Designing a minibinder for diphthamide biosynthesis protein 3

The target is diphthamide biosynthesis protein 3 from Clupeocephala.

Target sequence: MSVFHDEVEIEDFEFDEETESFYFPCPCGDRFIITKEDLENGEEVATCPSCSLIVKVIYDKVGGVWFWTTHRGPAGLGSLSDP

Starting binder: DPELRMAIRMVRNAIRTYREVMAEARGGSEEDERARRRAYRTLRIAKNAVIEYVEANGLDSEELREAIRRFAEVFREMGDEENARMLLDLLNAQ

Modelled complex:
Amino acid sequence: MSVFHDEVEIEDFEFDEETESFYFPCPCGDRFIITKEDLENGEEVATCPSCSLIVKVIYDKVGGVWFWTTHRGPAGLGSLSDP
Amino acid sequence: DPELRMAIRMVRNAIRTYREVMAEARGGSEEDERARRRAYRTLRIAKNAVIEYVEANGLDSEELREAIRRFAEVFREMGDEENARMLLDLLNAQ
């Protein structure tokens, strides 16, 4: 089982409305991906389609209501906490 | 060896990306800070990936050793002595 290569806060991902997915640069030259649906299901793993690297996605959960109802950033998701 | 070549590629790509970002995103704006934060995180990901590779496969390639040496210099240049030391320790353990 691969070990997470780092932890990345969801606010640092770029959201693409067309694919409904969050992206973060991978050193291999491609991007880590986690879908909006995966996040809603409580998934924490973003994977790269071109290599085996994985990163843990850091985001706050508050019951069934987190970020998309209380804060809107450029990507449509944000943090309730101060930076 | 495709795994070796990927490890070297990740180090080189991470360094190149970091230098490009630091040359372009030099301000105090949130956009610039985010770009620098993302580039630094990519360096750390590449570091962890190369450590994982060496722990599993050893460090027999001079090309990879040179890449790791330069990688440590980048971390030292930015003041991240801990990560620089991790990479140098990797070289010395072999």

All structures and binding effects here are model predictions, and none is an experimental finding.

The first mutant changes the binder's R to I at position 9 and N to Y at position 13. R9 grazes target P27 and C28, and N13 hydrogen-bonds to the P27 backbone. The pair is likely a setback. I9 still only grazes, while Y13 rests on target P27 and G29 without the hydrogen bond, which may be the cost. The starting design remains the baseline, the best so far, on which each mutant is built.

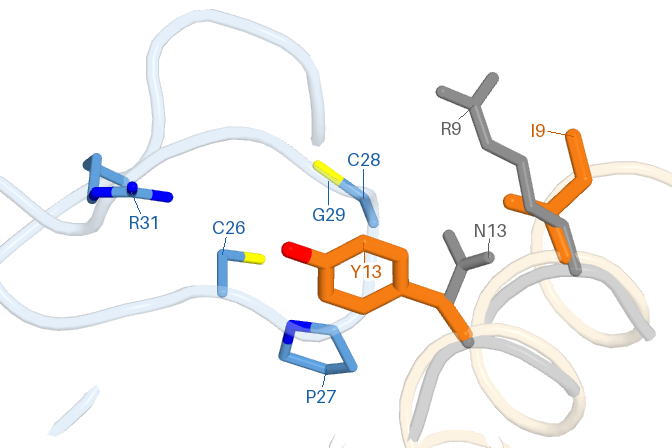
Changes at positions 9 (R to I) and 13 (N to Y) near target P27, C28 and G29, with old side chains gray, new ones orange and target residues blue. Dashes in these pictures mark polar contacts in a single prediction; the text follows the consensus of the predictions, so the two can differ.

Next come I to Q at position 45 and E to R at position 52. I45 lies against target D6, P27, F32 and V55, and E52 hydrogen-bonds to target H5. Computed binding is much weaker, with no reliable placement of the binder. A polar amide probably suits that largely hydrophobic patch poorly, though R52 may share the blame.

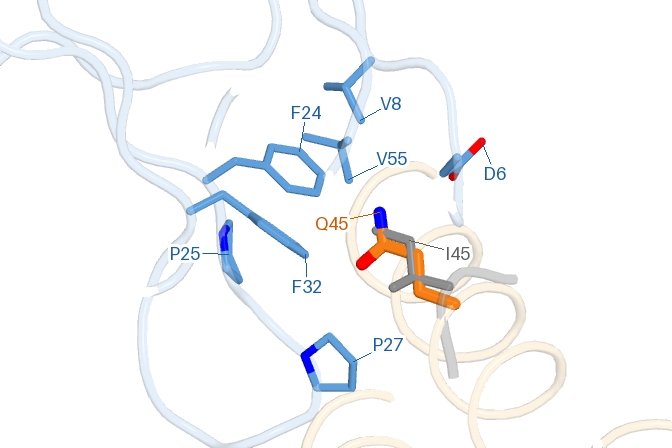
I to Q at position 45, near target P27, F32 and V55.

Now take R to Y at position 34 and T to I at position 42. R34 hydrogen-bonds to the target backbone from E11 to F13 and forms a salt bridge with E14; T42 touches target P27. Predicted binding drops. Y34 holds only D12, while I42 spreads over target F24, P25 and P27. Losing a positive charge beside acidic residues may outweigh the added packing.

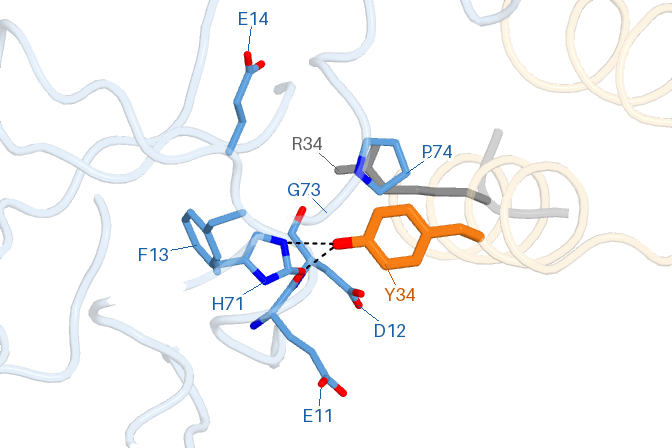
R to Y at position 34, near target E11 through E14.

The next mutant has R to M at position 37 and N to Y at position 48. R37 pairs with target D12, and N48 hydrogen-bonds to the backbone of target H5. Modelled binding strength shrinks sharply. M37 has no steady partner, Y48 merely leans on H5, and binder R34 lets go of D12 and F13. The loss of polar anchors at both ends of the second helix is a likely cause.

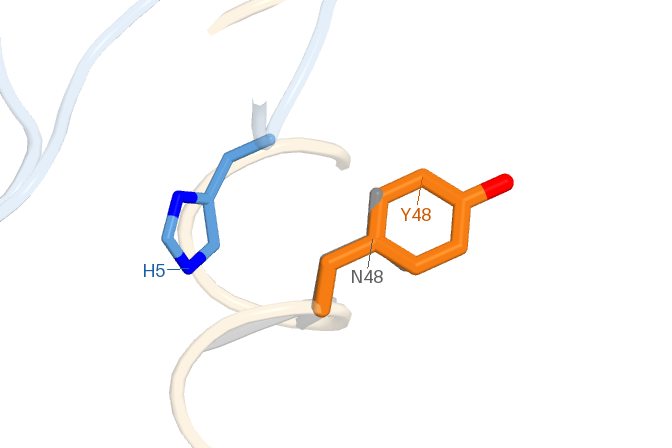
N to Y at position 48, beside target H5, with the old binder laid onto the new pose.

Consider M to R at position 10 with T to M at position 17. M10 covers target P27, C28, C51 and L53, while T17 has no steady contact. The interface is plausibly more stable. R10 covers the same residues, M17 brushes target P25 and C26, and binder R38 gains a salt bridge to target E14. Arginine's long stem can pack like methionine, and its charge may suit this acidic target, but neither change is tested alone. Both enter the baseline.

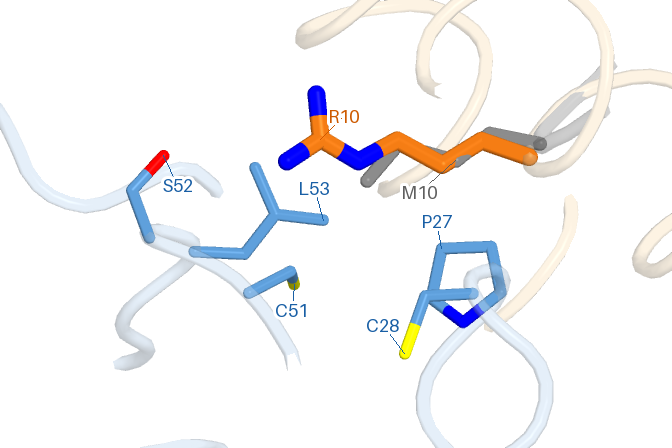
M to R at position 10, near target P27, C28, C51 and L53.

Next are R to Y at position 41 and A to W at position 46. R41 packs against target D6, V8 and F24, pairs with D6 and hydrogen-bonds to the E7 backbone; A46 sits on target P27. This is likely a major setback, and no dependable pose emerges. Tyrosine gives up the salt bridge, and tryptophan may be too large for alanine's space.

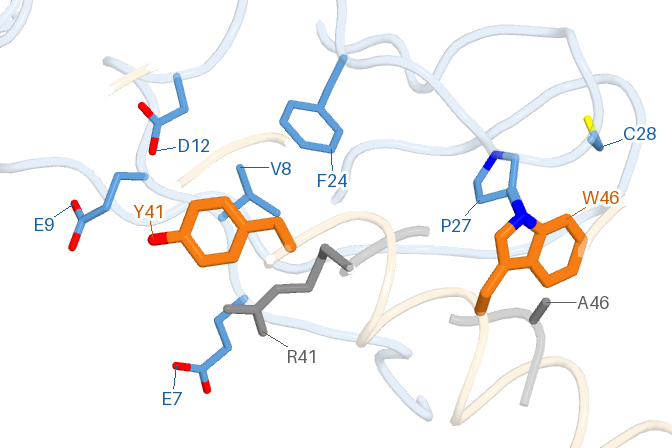
R to Y at position 41 and A to W at position 46, near target V8, F24 and P27.

Another mutant carries R to E at position 10 and R to M at position 41, replacing the arginines on target C28 and D6, respectively. The calculation gives far weaker binding and no trustworthy pose. Removing positive charge and adding negative charge probably works against an acidic partner.

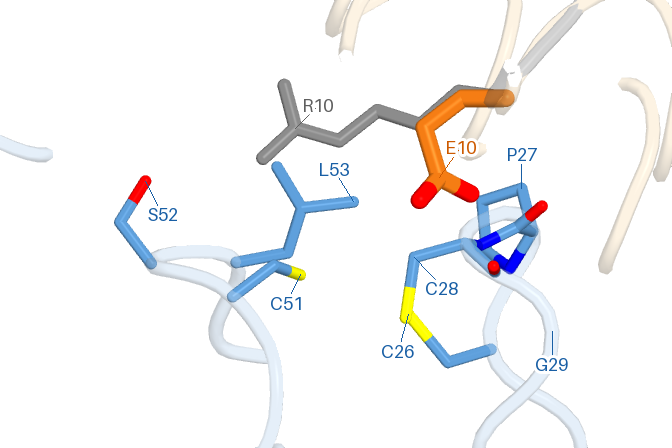
R to E at position 10, laid onto the earlier pose near target P27, C28, C51 and L53.

Now come M to L at position 17 and A to V at position 46. M17 only skims target P25 and C26, and A46 rests on P27. Predicted binding falls steeply, leaving the pose uncertain. Both changes look mild, but valine, like tryptophan before it, may crowd P27.

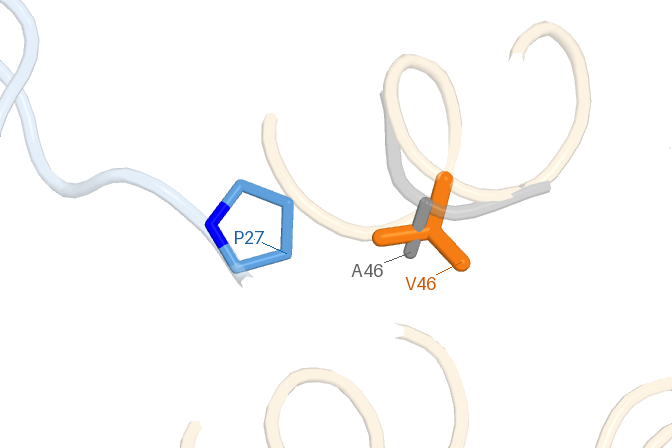
A to V at position 46, beside target P27.

Take R to Y at position 10 and A to S at position 49. R10 lies over the target's P27 and C51 loops, and A49 touches target L53. For this variant, computed binding strength declines. Y10 keeps arginine's partners, while S49 only just reaches target H5 and L53. The lost charge or the looser hydrophobic contact could be responsible.

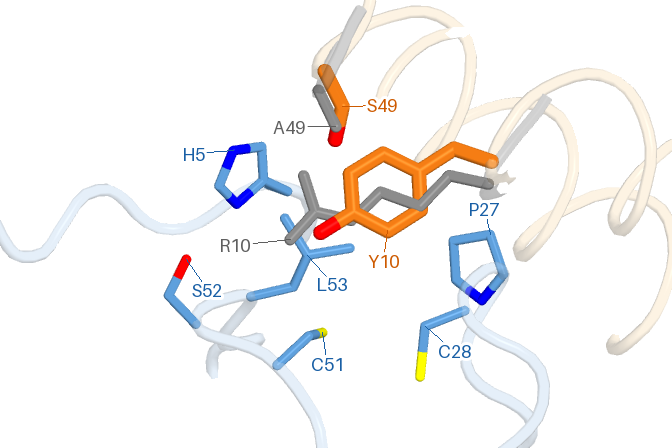
R to Y at position 10 and A to S at position 49, near target H5, P27, C51 and L53.

The next mutant combines R to Y at position 41 with N to H at position 48. R41 spans target D6 to V8 and F24, and N48 bonds to the H5 backbone. The interface is plausibly less stable. H48 keeps that bond, and Y41 keeps V8 and F24 but loses D6 and E7, the probable cost. A pose survives with Y41 here, which suggests that W46 contributed to the earlier, larger loss.

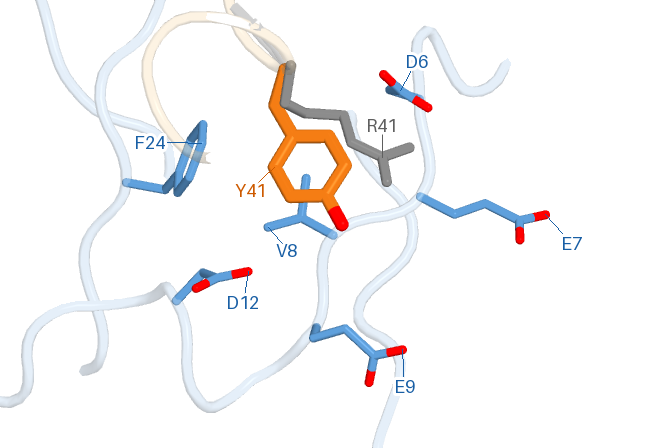
R to Y at position 41, near target D6, E7, V8 and F24, with the old binder laid onto the new pose.

Next are R to S at position 10 and R to I at position 38. R10 reaches from target P27 to L53; R38 hydrogen-bonds to the target's D12 backbone, pairs with E14 and lies on F24. These changes are likely a step back. S10 touches only P27, and I38 only F24 and P25. The shorter side chains apparently lack both the reach and the charge.

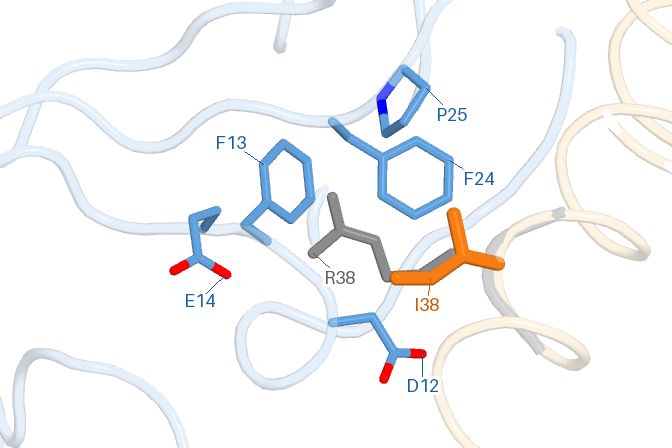
R to I at position 38, near target D12, E14, F24 and P25.

Consider R to K at position 38 and R to H at position 41, where the arginines pair with target E14 and D6, respectively. Computed binding is much weaker, and the binder finds no convincing position. Lysine keeps the charge but lacks arginine's flat, hydrogen-bonding guanidinium group, and histidine is shorter and mostly neutral. Either could matter.

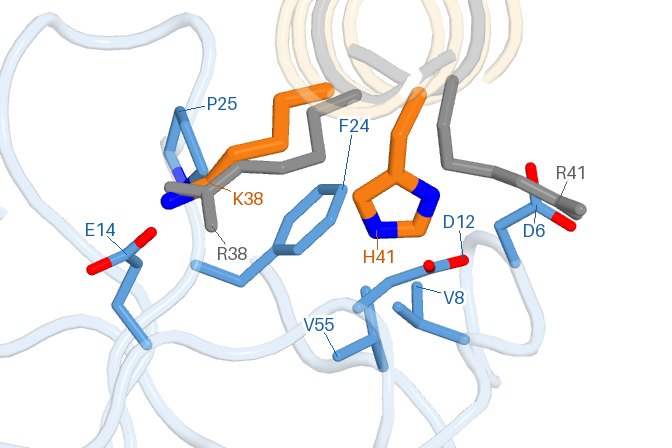
R to K at position 38 and R to H at position 41, laid onto the earlier pose near target D6, E14 and F24.

Now take R to E at position 34 and R to E at position 44. R34 forms a salt bridge with target E14, and R44 with target D6. Predicted binding plunges, and no reliable pose remains. Both reversals presumably turn attraction into repulsion.

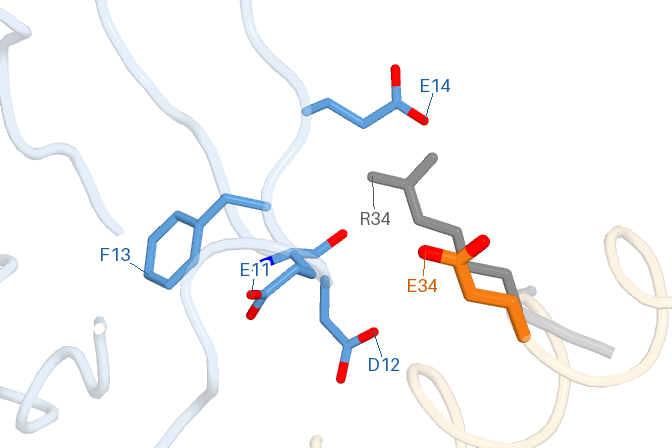
R to E at position 34, laid onto the earlier pose near target E11 through E14.

The next changes are M to I at position 17 and R to I at position 38. M17 brushes target P25 and C26, and R38 holds D12, E14 and F24. Modelled binding strength shrinks greatly, with the pose unresolved. I38 did less harm alongside S10, so I17 may add to the damage, although M17's light contacts do not explain why.

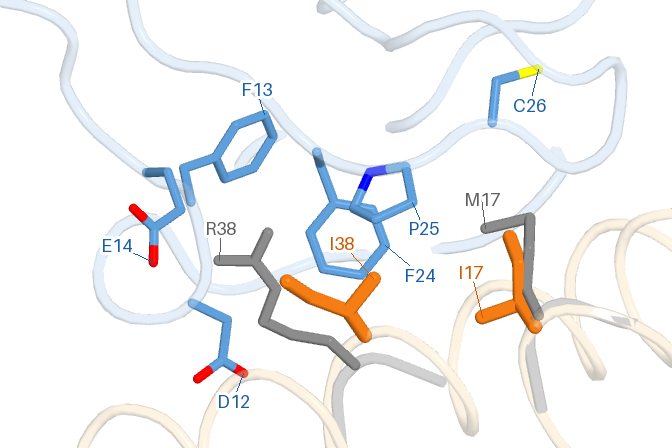
M to I at position 17 and R to I at position 38, laid onto the earlier pose near target E14, F24 and P25.

Another mutant has R to V at position 41 and I to Y at position 45. R41 covers target D6, V8 and F24, and I45 covers D6, P27, F32 and V55. The interface is plausibly far less stable. The binder docks differently, with V41 on target T35 and Y45 against target Y23, D30, I33 and P49, hydrogen-bonding to D30. These new contacts probably signal that the original fit is lost.

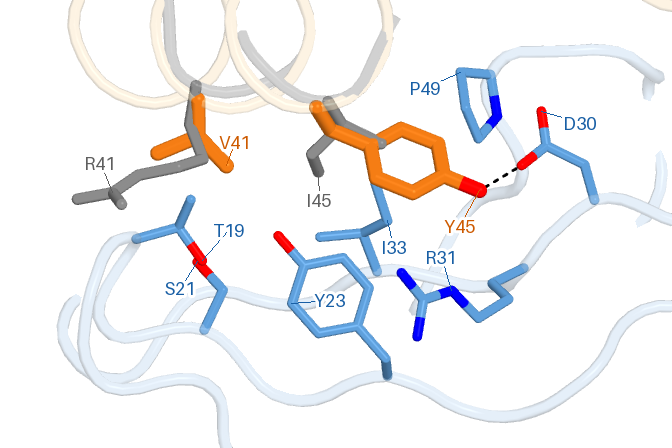
R to V at position 41 and I to Y at position 45, near target Y23, D30, I33 and P49, with the old binder laid onto the new pose.

Next come N to W at position 13 and R to H at position 34. N13 hydrogen-bonds to the target backbone at P27 and C28, and R34 at E11 and F13. The pair is likely a large setback. W13 lies on target C26, P27 and G29, and H34 scarcely reaches D12. As with tyrosine at these positions, ring contacts seem a poor exchange for backbone hydrogen bonds.

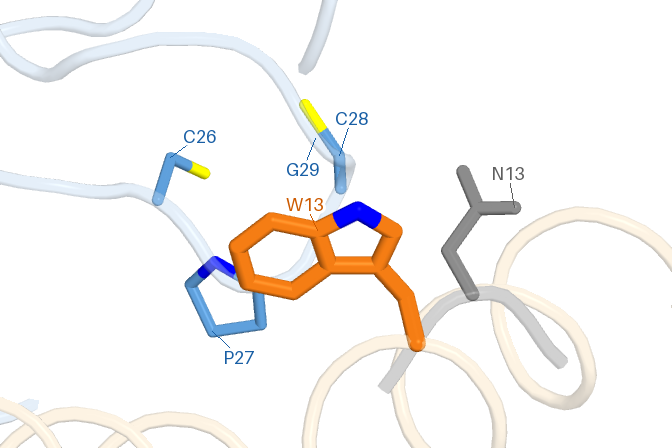
N to W at position 13, near target C26 through G29.

Take R to H at position 38 and A to L at position 49. R38 grips target D12, E14 and F24, and A49 meets L53. The prediction is much weaker binding, without a dependable pose. Histidine probably cannot replace the salt bridge, and leucine may crowd L53.

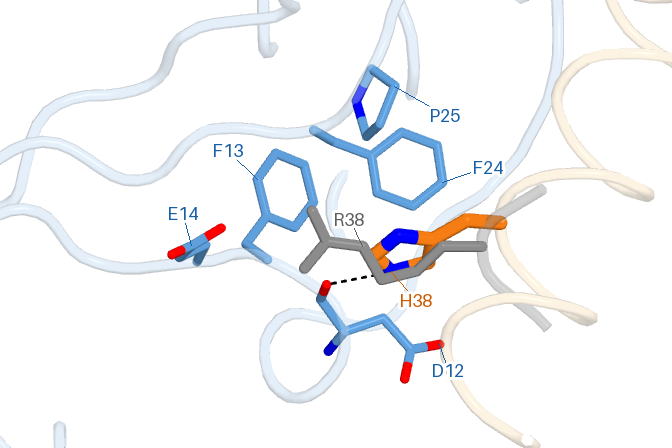
R to H at position 38, near target D12, E14 and F24.

Now consider T to V at position 42 and A to I at position 72. T42 hydrogen-bonds to the target's P25 backbone and touches P27, while A72 has no steady target contact. Predicted binding rises. V42 gives up the hydrogen bond but packs against target F24, P25 and P27, and binder R44 settles closer against target D6. A nonpolar side chain of threonine's shape plausibly suits these rings. Isoleucine made similar contacts in a losing mutant, but was paired with the loss of R34. I72 stays off the target, though an indirect contribution is possible. Both changes join the baseline.

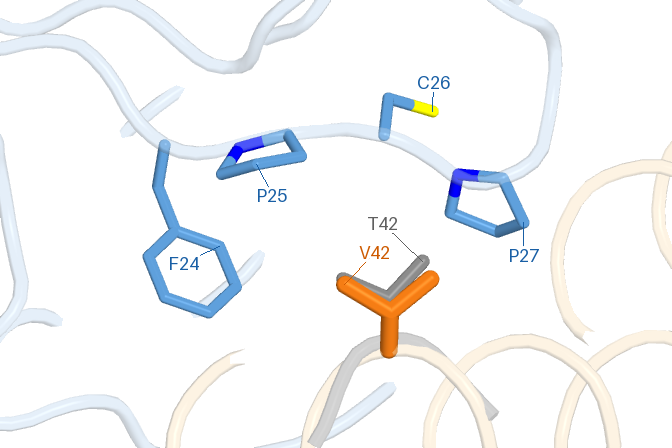
T to V at position 42, near target F24, P25 and P27.

The next mutant has R to I at position 38 and N to A at position 83. R38 contacts target D12, E14, F24 and P25; N83 has no steady partner on the target. Computed binding strength falls sharply. The binder shifts, I38 only grazes target T47, A83 remains off the target, and binder R34, V42 and R44 lose contacts. The missing arginine is the likelier cause, and the baseline stands.

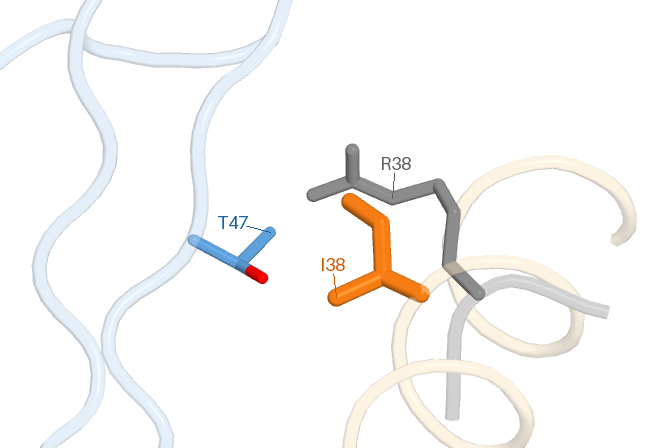
R to I at position 38, near target T47, with the old binder laid onto the new pose.

The best design overall carries M to R at position 10, T to M at position 17, T to V at position 42 and A to I at position 72. It is predicted to bind better than the starting design, with a confidently modelled interface.

Final binder: DPELRMAIRRVRNAIRMYREVMAEARGGSEEDERARRRAYRVLRIAKNAVIEYVEANGLDSEELREAIRRFIEVFREMGDEENARMLLDLLNAQ

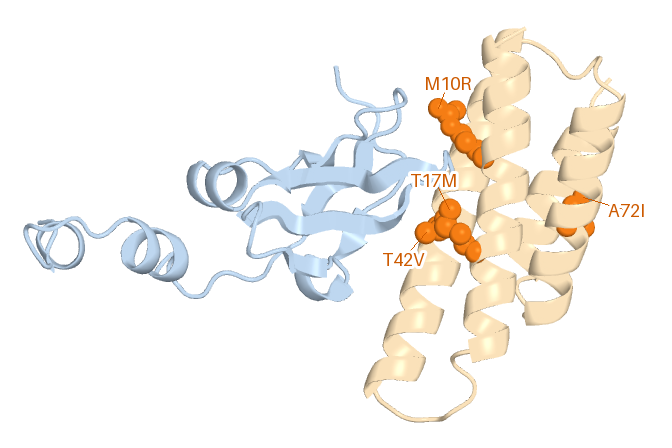
The final complex, with the target pale blue, the binder pale orange and the changed side chains as orange spheres.

Because the changes come in pairs, preferences at single positions are inferences. The predictions favor arginines at binder positions 34, 37, 38, 41 and 44, facing the target's acidic D6, D12 and E14. R38 and R41 combine charge, hydrogen bonding and packing, and every mutant replacing either fares worse.

Over the target's hydrophobic patch of F24, P25, P27, F32, L53 and V55, the predictions favor compact nonpolar residues: V42, I45, and alanines at 46 and 49. They also favor a long, positive side chain at position 10, methionine at 17, and asparagines at 13 and 48 that bond to the target backbone. They disfavor acidic replacements for the arginines, rings in place of hydrogen-bonding side chains, a polar residue at 45, and added bulk at 46.